The target was a DUF4440 domain-containing protein from Bacillales incertae sedis: MNELANHLQTLEEALLTTEVRQSTERLRELLTDDFFEIGSSGRLLYQDWDQTTLQLDPIEAKLCEFTLHPLTEGHVLVTYHLVQPVLNRETRRSSIWIFVDGRWKMRFHQGTVVPPEAT

The starting antibody Fv, numbered sequentially along each chain: VH: QVQLQQSGPRLVRPSQTLSLTCAISGDSIKKKAREWSWIRQSPSRGLEWLGRTLVEEGVYNYYAVSVKSRITVNPDTSRNQFTLQLNSVTPEDTALYYCARKTSLLFLGYFFDYWGQGTLVTVSS VL: QSALTQPASVSGSPGQSITISCTGTSSDPGVGISVSWYQQHPDKAPKVLLYDFSFRPSGVSSRFSGSKSGNTASLTISGLQAEDQADYHCSSDAPNPREVFGGGTKLTVL

Here is the predicted structure of the unmutated complex.
């Protein structure tokens, strides 16, 4: 259980790196073919596998409170806070990971902006 | 590579319908992860987003509140294009009209990456 | 409902750095969830410079950088060049997949 949580957190962190975000091969190792996300604005976002000229820059962020929630065999929900200090932005994230073809791949992701605390 | 080519009348009489077409090459309107939008620009209002279509298993449209009662955006998947229809136009609808693609990228990719050449539409008698 | 406020004009001399602000309302959610910046030369369509506050698409010069502080997104152009003279627009995603643009800023290179 702790080993799987640590592993999935490592994979989530890899998706934030330049090496992974700029490589279709690496993304296909980490995302299912039908991966999609709901952006913080409520938009449905799908991965464009036909290759684009756009680059995905690295995301400077820290994952906090990473928590694994088992669903059924080979299917887990993870939740965490993503803190982006340069932007002074925090989001709550959820991802569904599935075990397929001998590896874990992300099937779904959603982020929600956490408003700054009023003080 | 990806090009958006606009066509349509440049002069429209008040109370008539403004109709523009955006033809897509180097991409397909049927592909997921794309929003196809109309945006207009005038000296008094700057850039103004009007609406968009998204084609997946169905057609999903959203429109700006300011034009919601008068606008229709229609995809034409057989011709790989989409259209703008704006009913009951007035001189205030005189503007430079653009079509644009909004791409979706993993986690953080929301922007208009390809724009049409622009069509100046004048609404006057 | 949010609105985005930009200065109507800014100016700078070649080689200087300039900053253009884009401020949302204080009511909700400030400058929005994600801000993009577009450059528009006369008689041309806008071209994206930055997305999600600070990220550059391929082919955009590193002289363009972005930041966010509270209710304000900022575009900074370093090493100002004559060809940077243009209009600059910020945009933000609004709820219900709508888009809001700022009023635009005319940059003059002196």
């Amino acid at each position: 259980m702790n080993e799987l949580a640590n592993h999935l957190q490592t994979l989530e962190e890899a998706l934030l790196t330049t090496e992974v975000r700029q490589s279709t091969e690496r993304l296909r190792e980490l995302l299912t073919d039908d991966f999609f996300e709901i952006g913080s604005s409520g938009r449905l976002l799908y991965q464009d596998w036909d290759q684009t000229t756009l680059q995905l820059d690295p995301i400077e962020a820290k994952l906090c409170e990473f928590t694994l929630h088992p669903l059924t065999e080979g299917h887990v929900l993870v939740t965490y806070h993503l803190v982006q200090p340069v932007l002074n932005r925090e989001t709550r994230r959820s991802s569904i990971w599935i075990f397929v073809d001998g590896r874990w791949k992300m099937r779904f992701h959603q982020g929600t902006v956490v408003p700054p605390e009023a003080t | 590579q990806v090009q958006l080519q606009q066509s349509g009348p440049r002069l429209v009489r008040p109370s008539q319908t403004l109709s523009l077409t955006c033809a897509i090459s180097g991409d397909s309107i049927k592909k997921k992860a794309r929003e196809w939008s109309w945006i207009r620009q005038s000296p008094s209002r700057g850039l103004e987003w009007l609406g968009r279509t998204l084609v997946e298993e169905g057609v999903y449209n959203y429109y700006a509140v300011s034009v919601k009662s008068r606008i229709t955006v229609n995809p034409d998947t057989s011709r790989n294009q989409f259209t703008l229809q704006l009913n009951s136009v007035t001189p205030e609808d005189t503007a430079l009209y653009y079509c644009a693609r909004k791409t979706s990228l993993l986690f953080l990719g929301y922007f208009f990456d390809y724009w049409g050449q622009g069509t100046l539409v004048t609404v006057s008698s | 409902q949010s609105a985005l406020t930009q200065p109507a004009s800014v100016s700078g001399s070649p080689g200087q750095s300039i900053t253009i602000s884009c401020t949302g309302t204080s009511s909700d959610p400030g400058v929005g969830i994600s801000v993009s910046w577009y450059q528009q030369h006369p008689d041309k369509a806008p071209k994206v410079l930055l997305y999600d506050f600070s990220f550059r698409p391929s082919g955009v010069s590193s002289r363009f950088s972005g930041s966010k502080s509270g209710n304000t997104a900022s575009l900074t152009i370093s090493g100002l060049q004559a060809e940077d003279q243009a209009d600059y627009h910020c945009s933000s995603d609004a709820p219900n997949p709508r888009e809001v643009f700022g009023g635009g800023t005319k940059l003059t290179v002196l």

All structures and outcomes here were predicted from modeled interfaces, and none was measured.

## Mutant 1: VL P97L

VL P97L, in CDR-L3, outperformed the starting design in silico. The proline had rested against target R43, and the leucine reached both R43 and the neighboring G42. A glycine leaves its backbone exposed, and covering it with a longer nonpolar side chain may have helped. The change was kept, although VL D93 lost its salt bridge to target R43, and this mutant became the parent.

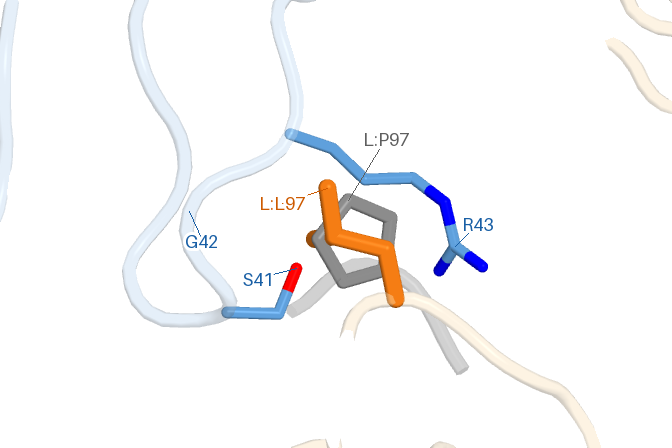
VL P97L beside target S41, G42 and R43, with the old side chain in gray, the new one in orange and target residues in blue. The close-ups each come from a single predicted structure, whose polar contacts are dashed; the discussion ignores those that don't recur across predictions.

## Mutant 2: VH E56R

With VH E56R in CDR-H2, the mutant outperformed the parent by a wide margin in silico and replaced it. The glutamate had packed against target Y46 and hydrogen-bonded to it. Arginine kept the packing and bonded instead to the backbone of target L44, as VH Y110 now did too. Arginine is a good donor to backbone carbonyls, and its positive charge may also have suited a target loop carrying D48 and D50.

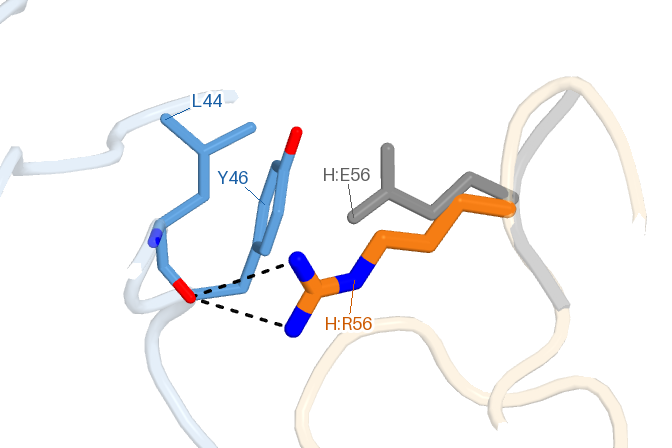
VH E56R with target L44 and Y46.

## Mutant 3: VH L105K

The CDR-H3 change VH L105K outperformed the parent in silico and was carried forward. The leucine had only grazed target R21, E37 and Q51, whereas lysine hydrogen-bonded to the backbone of target T53. VH R101 also gained a bond to target T52, while VH Y110 and F111 settled against target R43 and T53, respectively. A long side chain with a polar tip probably helped seat CDR-H3 against this loop.

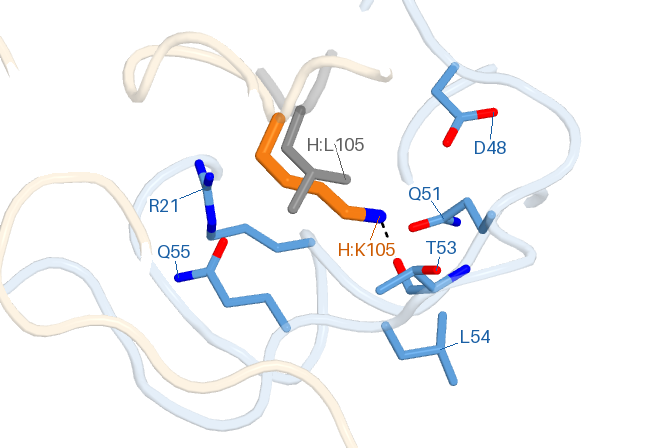
VH L105K among target R21, D48, Q51, T53, L54 and Q55.

## Mutant 4: VH G109D

VH G109D, also in CDR-H3, underperformed in silico and was dropped. Where glycine had brushed target L45, aspartate hydrogen-bonded to target S41. However, VH R101 and K105 lost their bonds to target T52 and T53, and VH F111 shifted from target T53 to L54. The new bond apparently did not make up for that rearrangement.

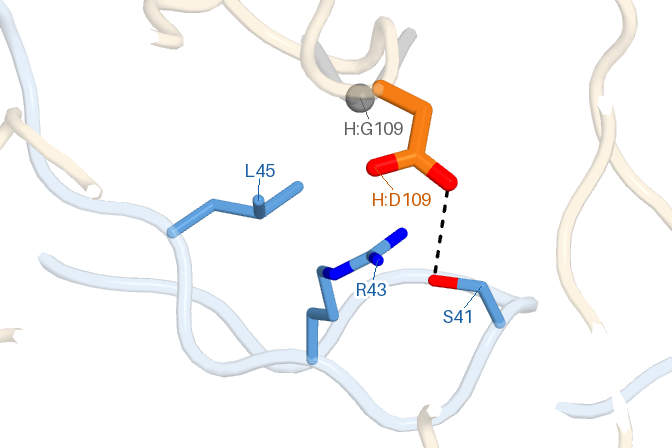
VH G109D near target S41, R43 and L45.

## Mutant 5: VH R56I

The mutant carrying VH R56I underperformed the parent in silico, so arginine stayed. Isoleucine still lay against target Y46 but neither packed against L44 nor bonded to its backbone. A short, branched hydrocarbon lacks arginine's reach, charge and donor groups, any of which could have mattered.

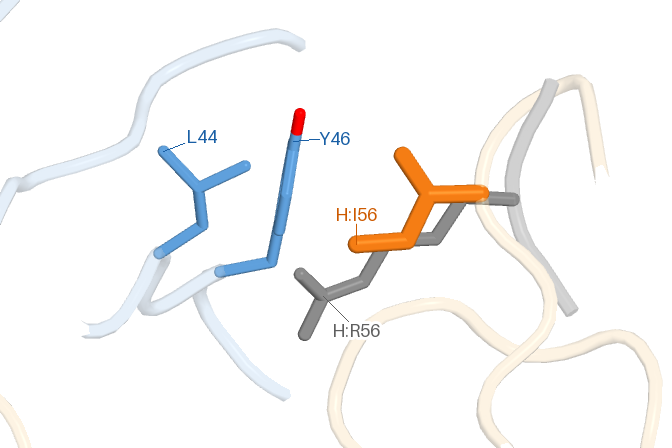
VH R56I beside target L44 and Y46.

## Mutant 6: VH F111T

In silico, the CDR-H3 change VH F111T underperformed and was not kept. The phenylalanine had leaned on target T53, while threonine found no stable partner. The bonds from VH R101 and K105 to target T52 and T53 disappeared, as did packing between VH L106 and target L15. Contacts gained elsewhere did not compensate, suggesting that the ring helped position the surrounding loop.

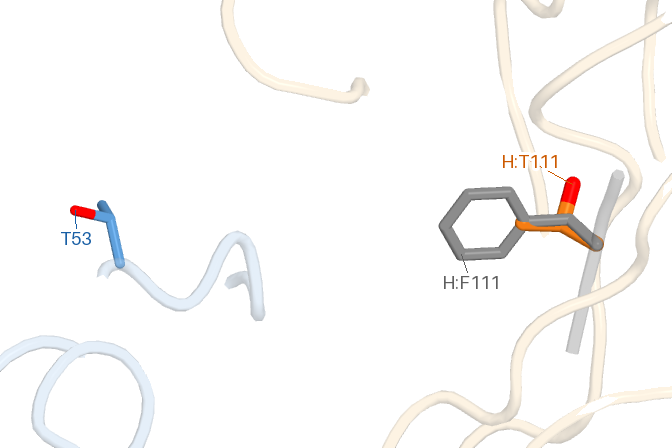
VH F111T with target T53.

## Mutant 7: VH Y114Q

VH Y114Q, at the end of CDR-H3, roughly matched the parent in silico, and the parent was retained. Tyrosine had only skimmed target T52 and T53, and glutamine made no lasting contact, so the position seemed peripheral. VH R56 let go of target L44, VH Y110 took over the backbone bond there, and Y110 left target R43, all with little net effect.

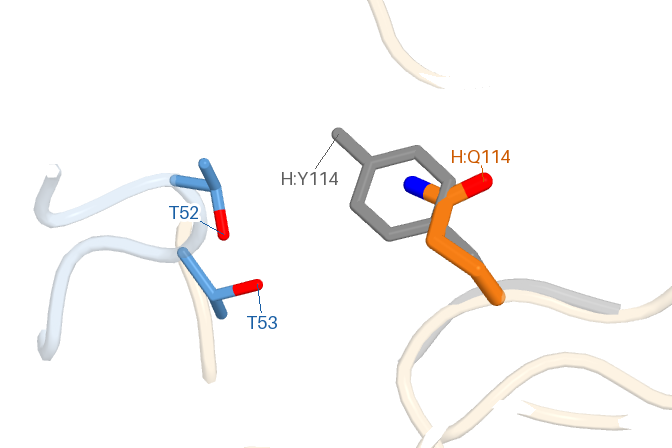
VH Y114Q near target T52 and T53.

## Mutant 8: VL D93S

VL D93S, in CDR-L3, underperformed badly in silico and was rejected. In this parent, the aspartate packed against target S41 and again formed a salt bridge with R43. Serine kept only a glancing contact with S41, and hydrogen bonds to target T52, T53 and L56 were lost elsewhere. Removing a negative charge beside target R43 probably unsettled the wider interface.

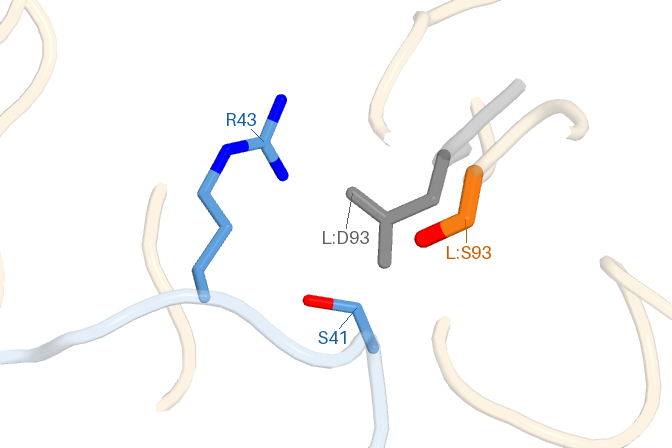
VL D93S with target S41 and R43.

## Mutant 9: VH F107T

The parent far outperformed the CDR-H3 mutant VH F107T in silico and stayed in place. The phenylalanine had nestled among target L15, L16, I59, M106 and H109, with its backbone bonded to target E37. Threonine traded all of this for packing and hydrogen bonds with target R21, while VH R101, K105 and L106 lost their own bonds. A small polar side chain presumably could not fill this largely hydrophobic pocket.

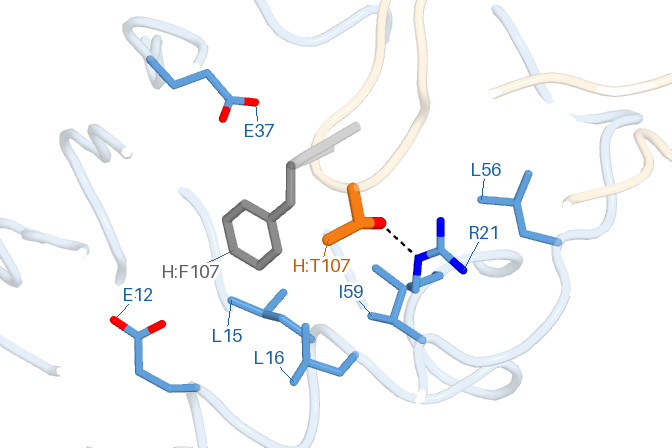
VH F107T among target E12, L15, L16, R21, E37, L56 and I59.

## Mutant 10: VH R56W

VH R56W underperformed in silico and was set aside. Like arginine, tryptophan packed against target L44 and Y46, but its hydrogen bond went to Y46 instead of the L44 backbone. Covering the same residues was evidently not enough, which pointed to arginine's charge or flexible polar tip as the useful feature.

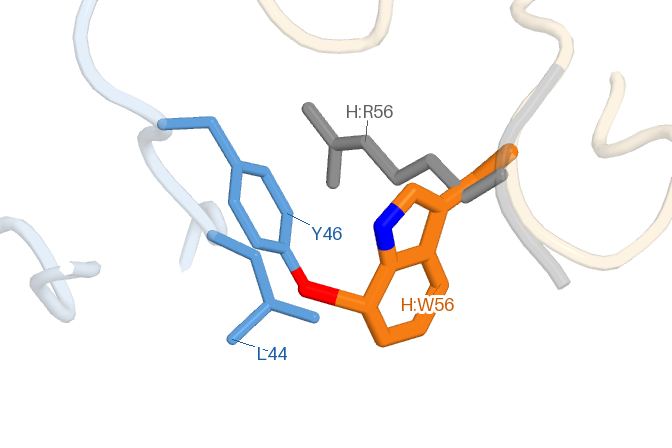
VH R56W alongside target L44 and Y46.

## Mutant 11: VH E35D

With VH E35D in CDR-H1, the mutant underperformed by a large margin in silico, and glutamate was retained. Both acids formed a salt bridge with target R43, but with aspartate VH R56 lost its hold on target L44 and VH F111 came away from target T53. Reaching the arginine with a shorter side chain may have pulled the interface out of register, though the contacts did not fully explain so large a drop.

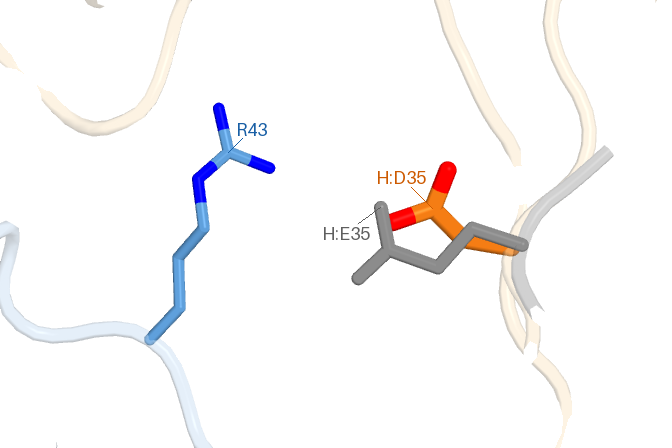
VH E35D with target R43.

## Mutant 12: VH A33S and K105L

Together, VH A33S in CDR-H1 and VH K105L in CDR-H3 underperformed in silico, and neither was kept. Serine sat against target Y46 and D48 as alanine had. Leucine packed against target L56 but gave up lysine's bond to the T53 backbone, and other CDR-H3 contacts with target T52 and T53 went too. The result fitted the preference for lysine in mutant 3, although the serine's share could not be separated.

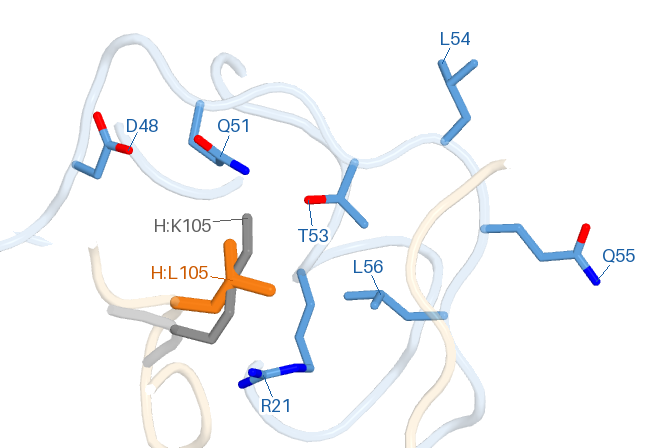
VH K105L among target R21, D48, Q51, T53, L54, Q55 and L56.

## Mutant 13: VL D93T

VL D93T strongly underperformed the parent in silico and was discarded. Aspartate's packing against target S41 and salt bridge to R43 gave way to faint contacts with both, and CDR-H3 lost hydrogen bonds to target R21, T52 and T53. Taken with the serine mutant, this suggested that a neutral hydroxyl could not stand in for the carboxylate.

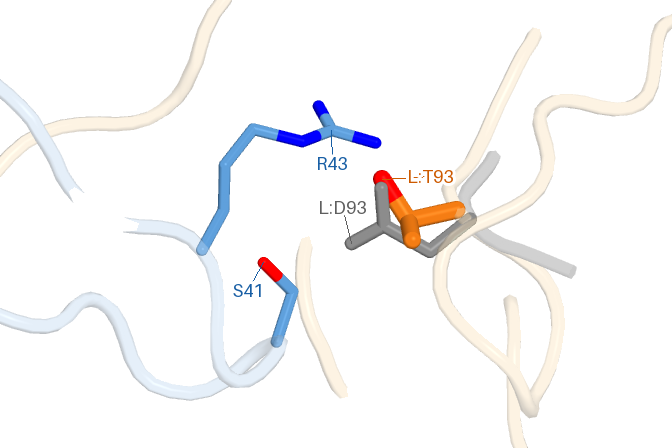
VL D93T beside target S41 and R43.

## Mutant 14: VL I33E

The CDR-L1 change VL I33E came out about level with the parent in silico and was not adopted. Isoleucine had packed against target S40 and S41, whereas glutamate lay against target V113. Both used their backbone to hydrogen-bond to target R89, which may explain why such different side chains were tolerated.

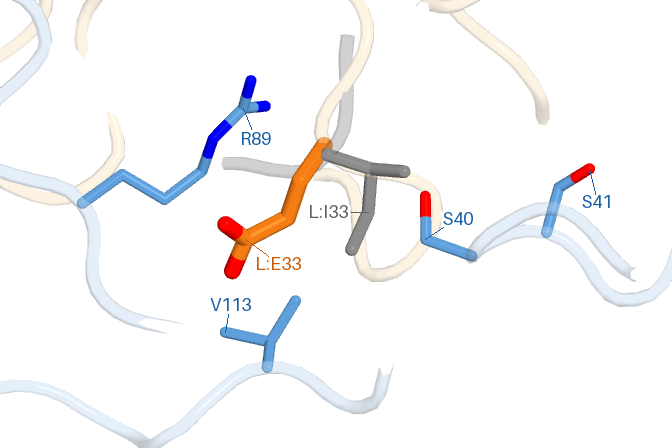
VL I33E with target S40, S41, R89 and V113.

## Mutant 15: VH R56Y and VL S58I

Pairing VH R56Y with VL S58I, in CDR-L2, gave a mutant that underperformed in silico, so the parent stood. Tyrosine kept target Y46 but lost arginine's contacts with L44. Isoleucine preserved serine's backbone bond to target L54 and its packing against L54 and L56, though nearby VL R56 lost its backbone bond to target L56. The other substitutions at VH 56 made the tyrosine a plausible cause, but neither change was tried alone.

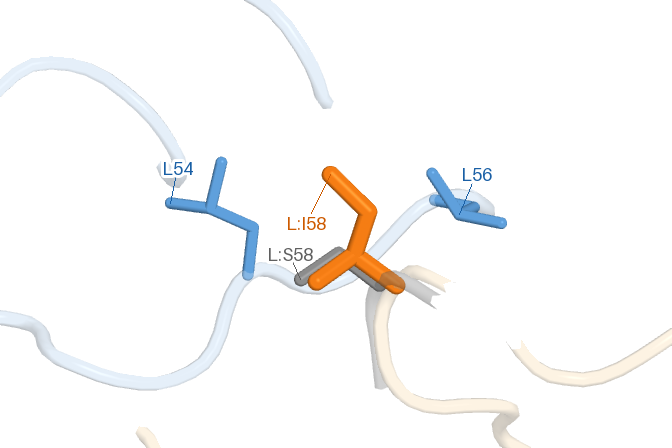
VL S58I near target L54 and L56.

## Mutant 16: VL F55W and L97H

VL F55W in CDR-L2 and VL L97H in CDR-L3 jointly underperformed in silico and were dropped. Tryptophan extended phenylalanine's packing from target I59 to D57 and P58 as well. Histidine only brushed target G42 and R43, where leucine had packed against G42, and VH R56 came away from target L44. The larger ring's extra contacts did not rescue the pair, and either change could have been responsible.

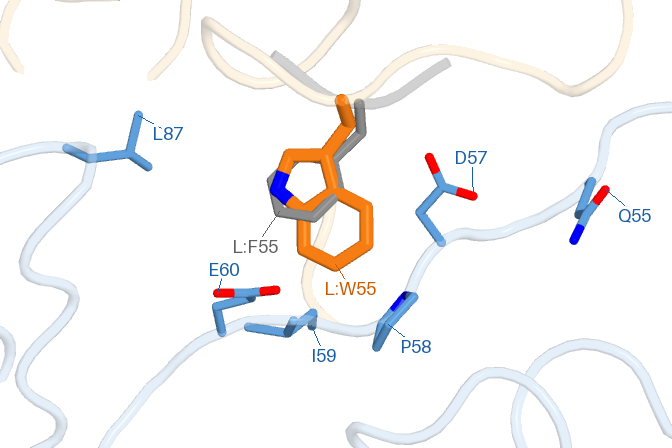
VL F55W among target Q55, D57, P58, I59, E60 and L87.

## Mutant 17: VH K102E and G109D

The CDR-H3 pair VH K102E and G109D outperformed the parent in silico, and both changes were kept. Lysine had held a positive charge close to target R43, and glutamate turned that into a salt bridge. Aspartate replaced glycine's light touch on target L45 with hydrogen bonds to the backbone and side chain of S41. VL D93 lost its bridge to target R43, and the bond to the target L44 backbone passed from VH R56 to Y110.

Since G109D alone had underperformed on the same parent, adding K102E made the difference, probably by replacing repulsion with attraction. Whether the aspartate helped in that setting remained unknown, because K102E was never tried alone.

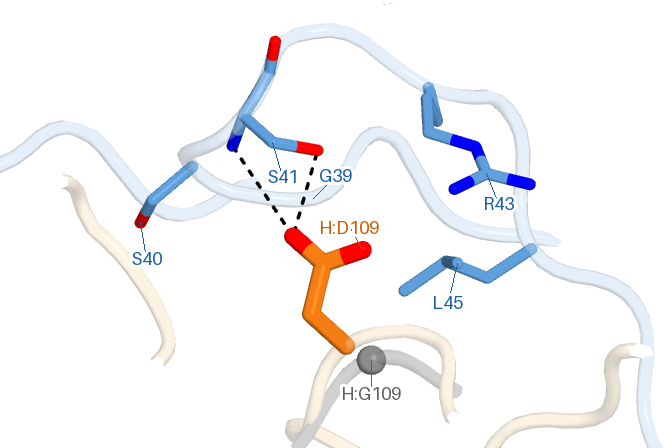
VH G109D with target G39, S40, S41, R43 and L45.

## Final design

Mutant 17 was the best overall and far outperformed the starting design in silico. It carried VH E56R, K102E, L105K and G109D, together with VL P97L.

Its sequence: VH: QVQLQQSGPRLVRPSQTLSLTCAISGDSIKKKAREWSWIRQSPSRGLEWLGRTLVREGVYNYYAVSVKSRITVNPDTSRNQFTLQLNSVTPEDTALYYCARETSKLFLDYFFDYWGQGTLVTVSS VL: QSALTQPASVSGSPGQSITISCTGTSSDPGVGISVSWYQQHPDKAPKVLLYDFSFRPSGVSSRFSGSKSGNTASLTISGLQAEDQADYHCSSDAPNLREVFGGGTKLTVL

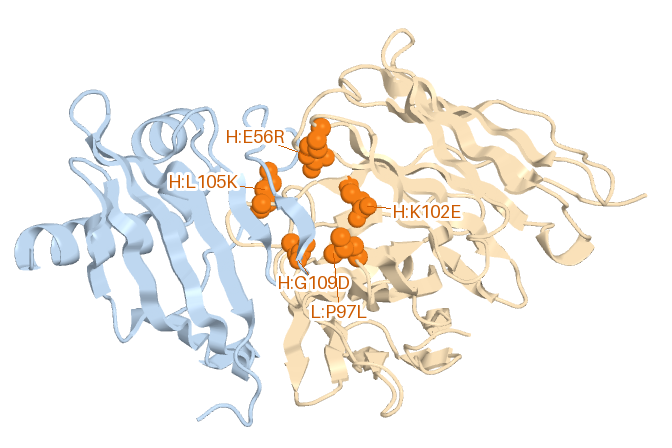
The whole final complex, with the target in pale blue, the binder in pale orange and side chains that differ from the start as orange spheres.

## What the predictions favored

The predictions favored a binder that surrounded target R43 with acidic side chains and filled the hydrophobic pocket at target L15, L16, I59 and M106. In the final design, VH E35, VH E102 and VL E99 formed salt bridges with R43, while VH F107 occupied the pocket, flanked by VH L106 and L108. VH 35 needed glutamate's length, and aspartate was strongly preferred at VL 93 even though its own salt bridge came and went.

Along target L44 to T53, the models favored long, positively charged side chains, arginine at VH 56 and lysine at VH 105, supported by an aromatic ring at VH 111. Leucine suited VL 97 beside target G42, while VH 114 and VL 33 each tolerated the change tried.

The changes most worth avoiding for predicted binding were shortening VH E35, neutralizing VL D93 and putting a small polar residue in place of VH F107. The predictions also disfavored acidic, aliphatic or aromatic residues at VH 56, threonine at VH 111, and aspartate at VH 109 while VH 102 was still lysine.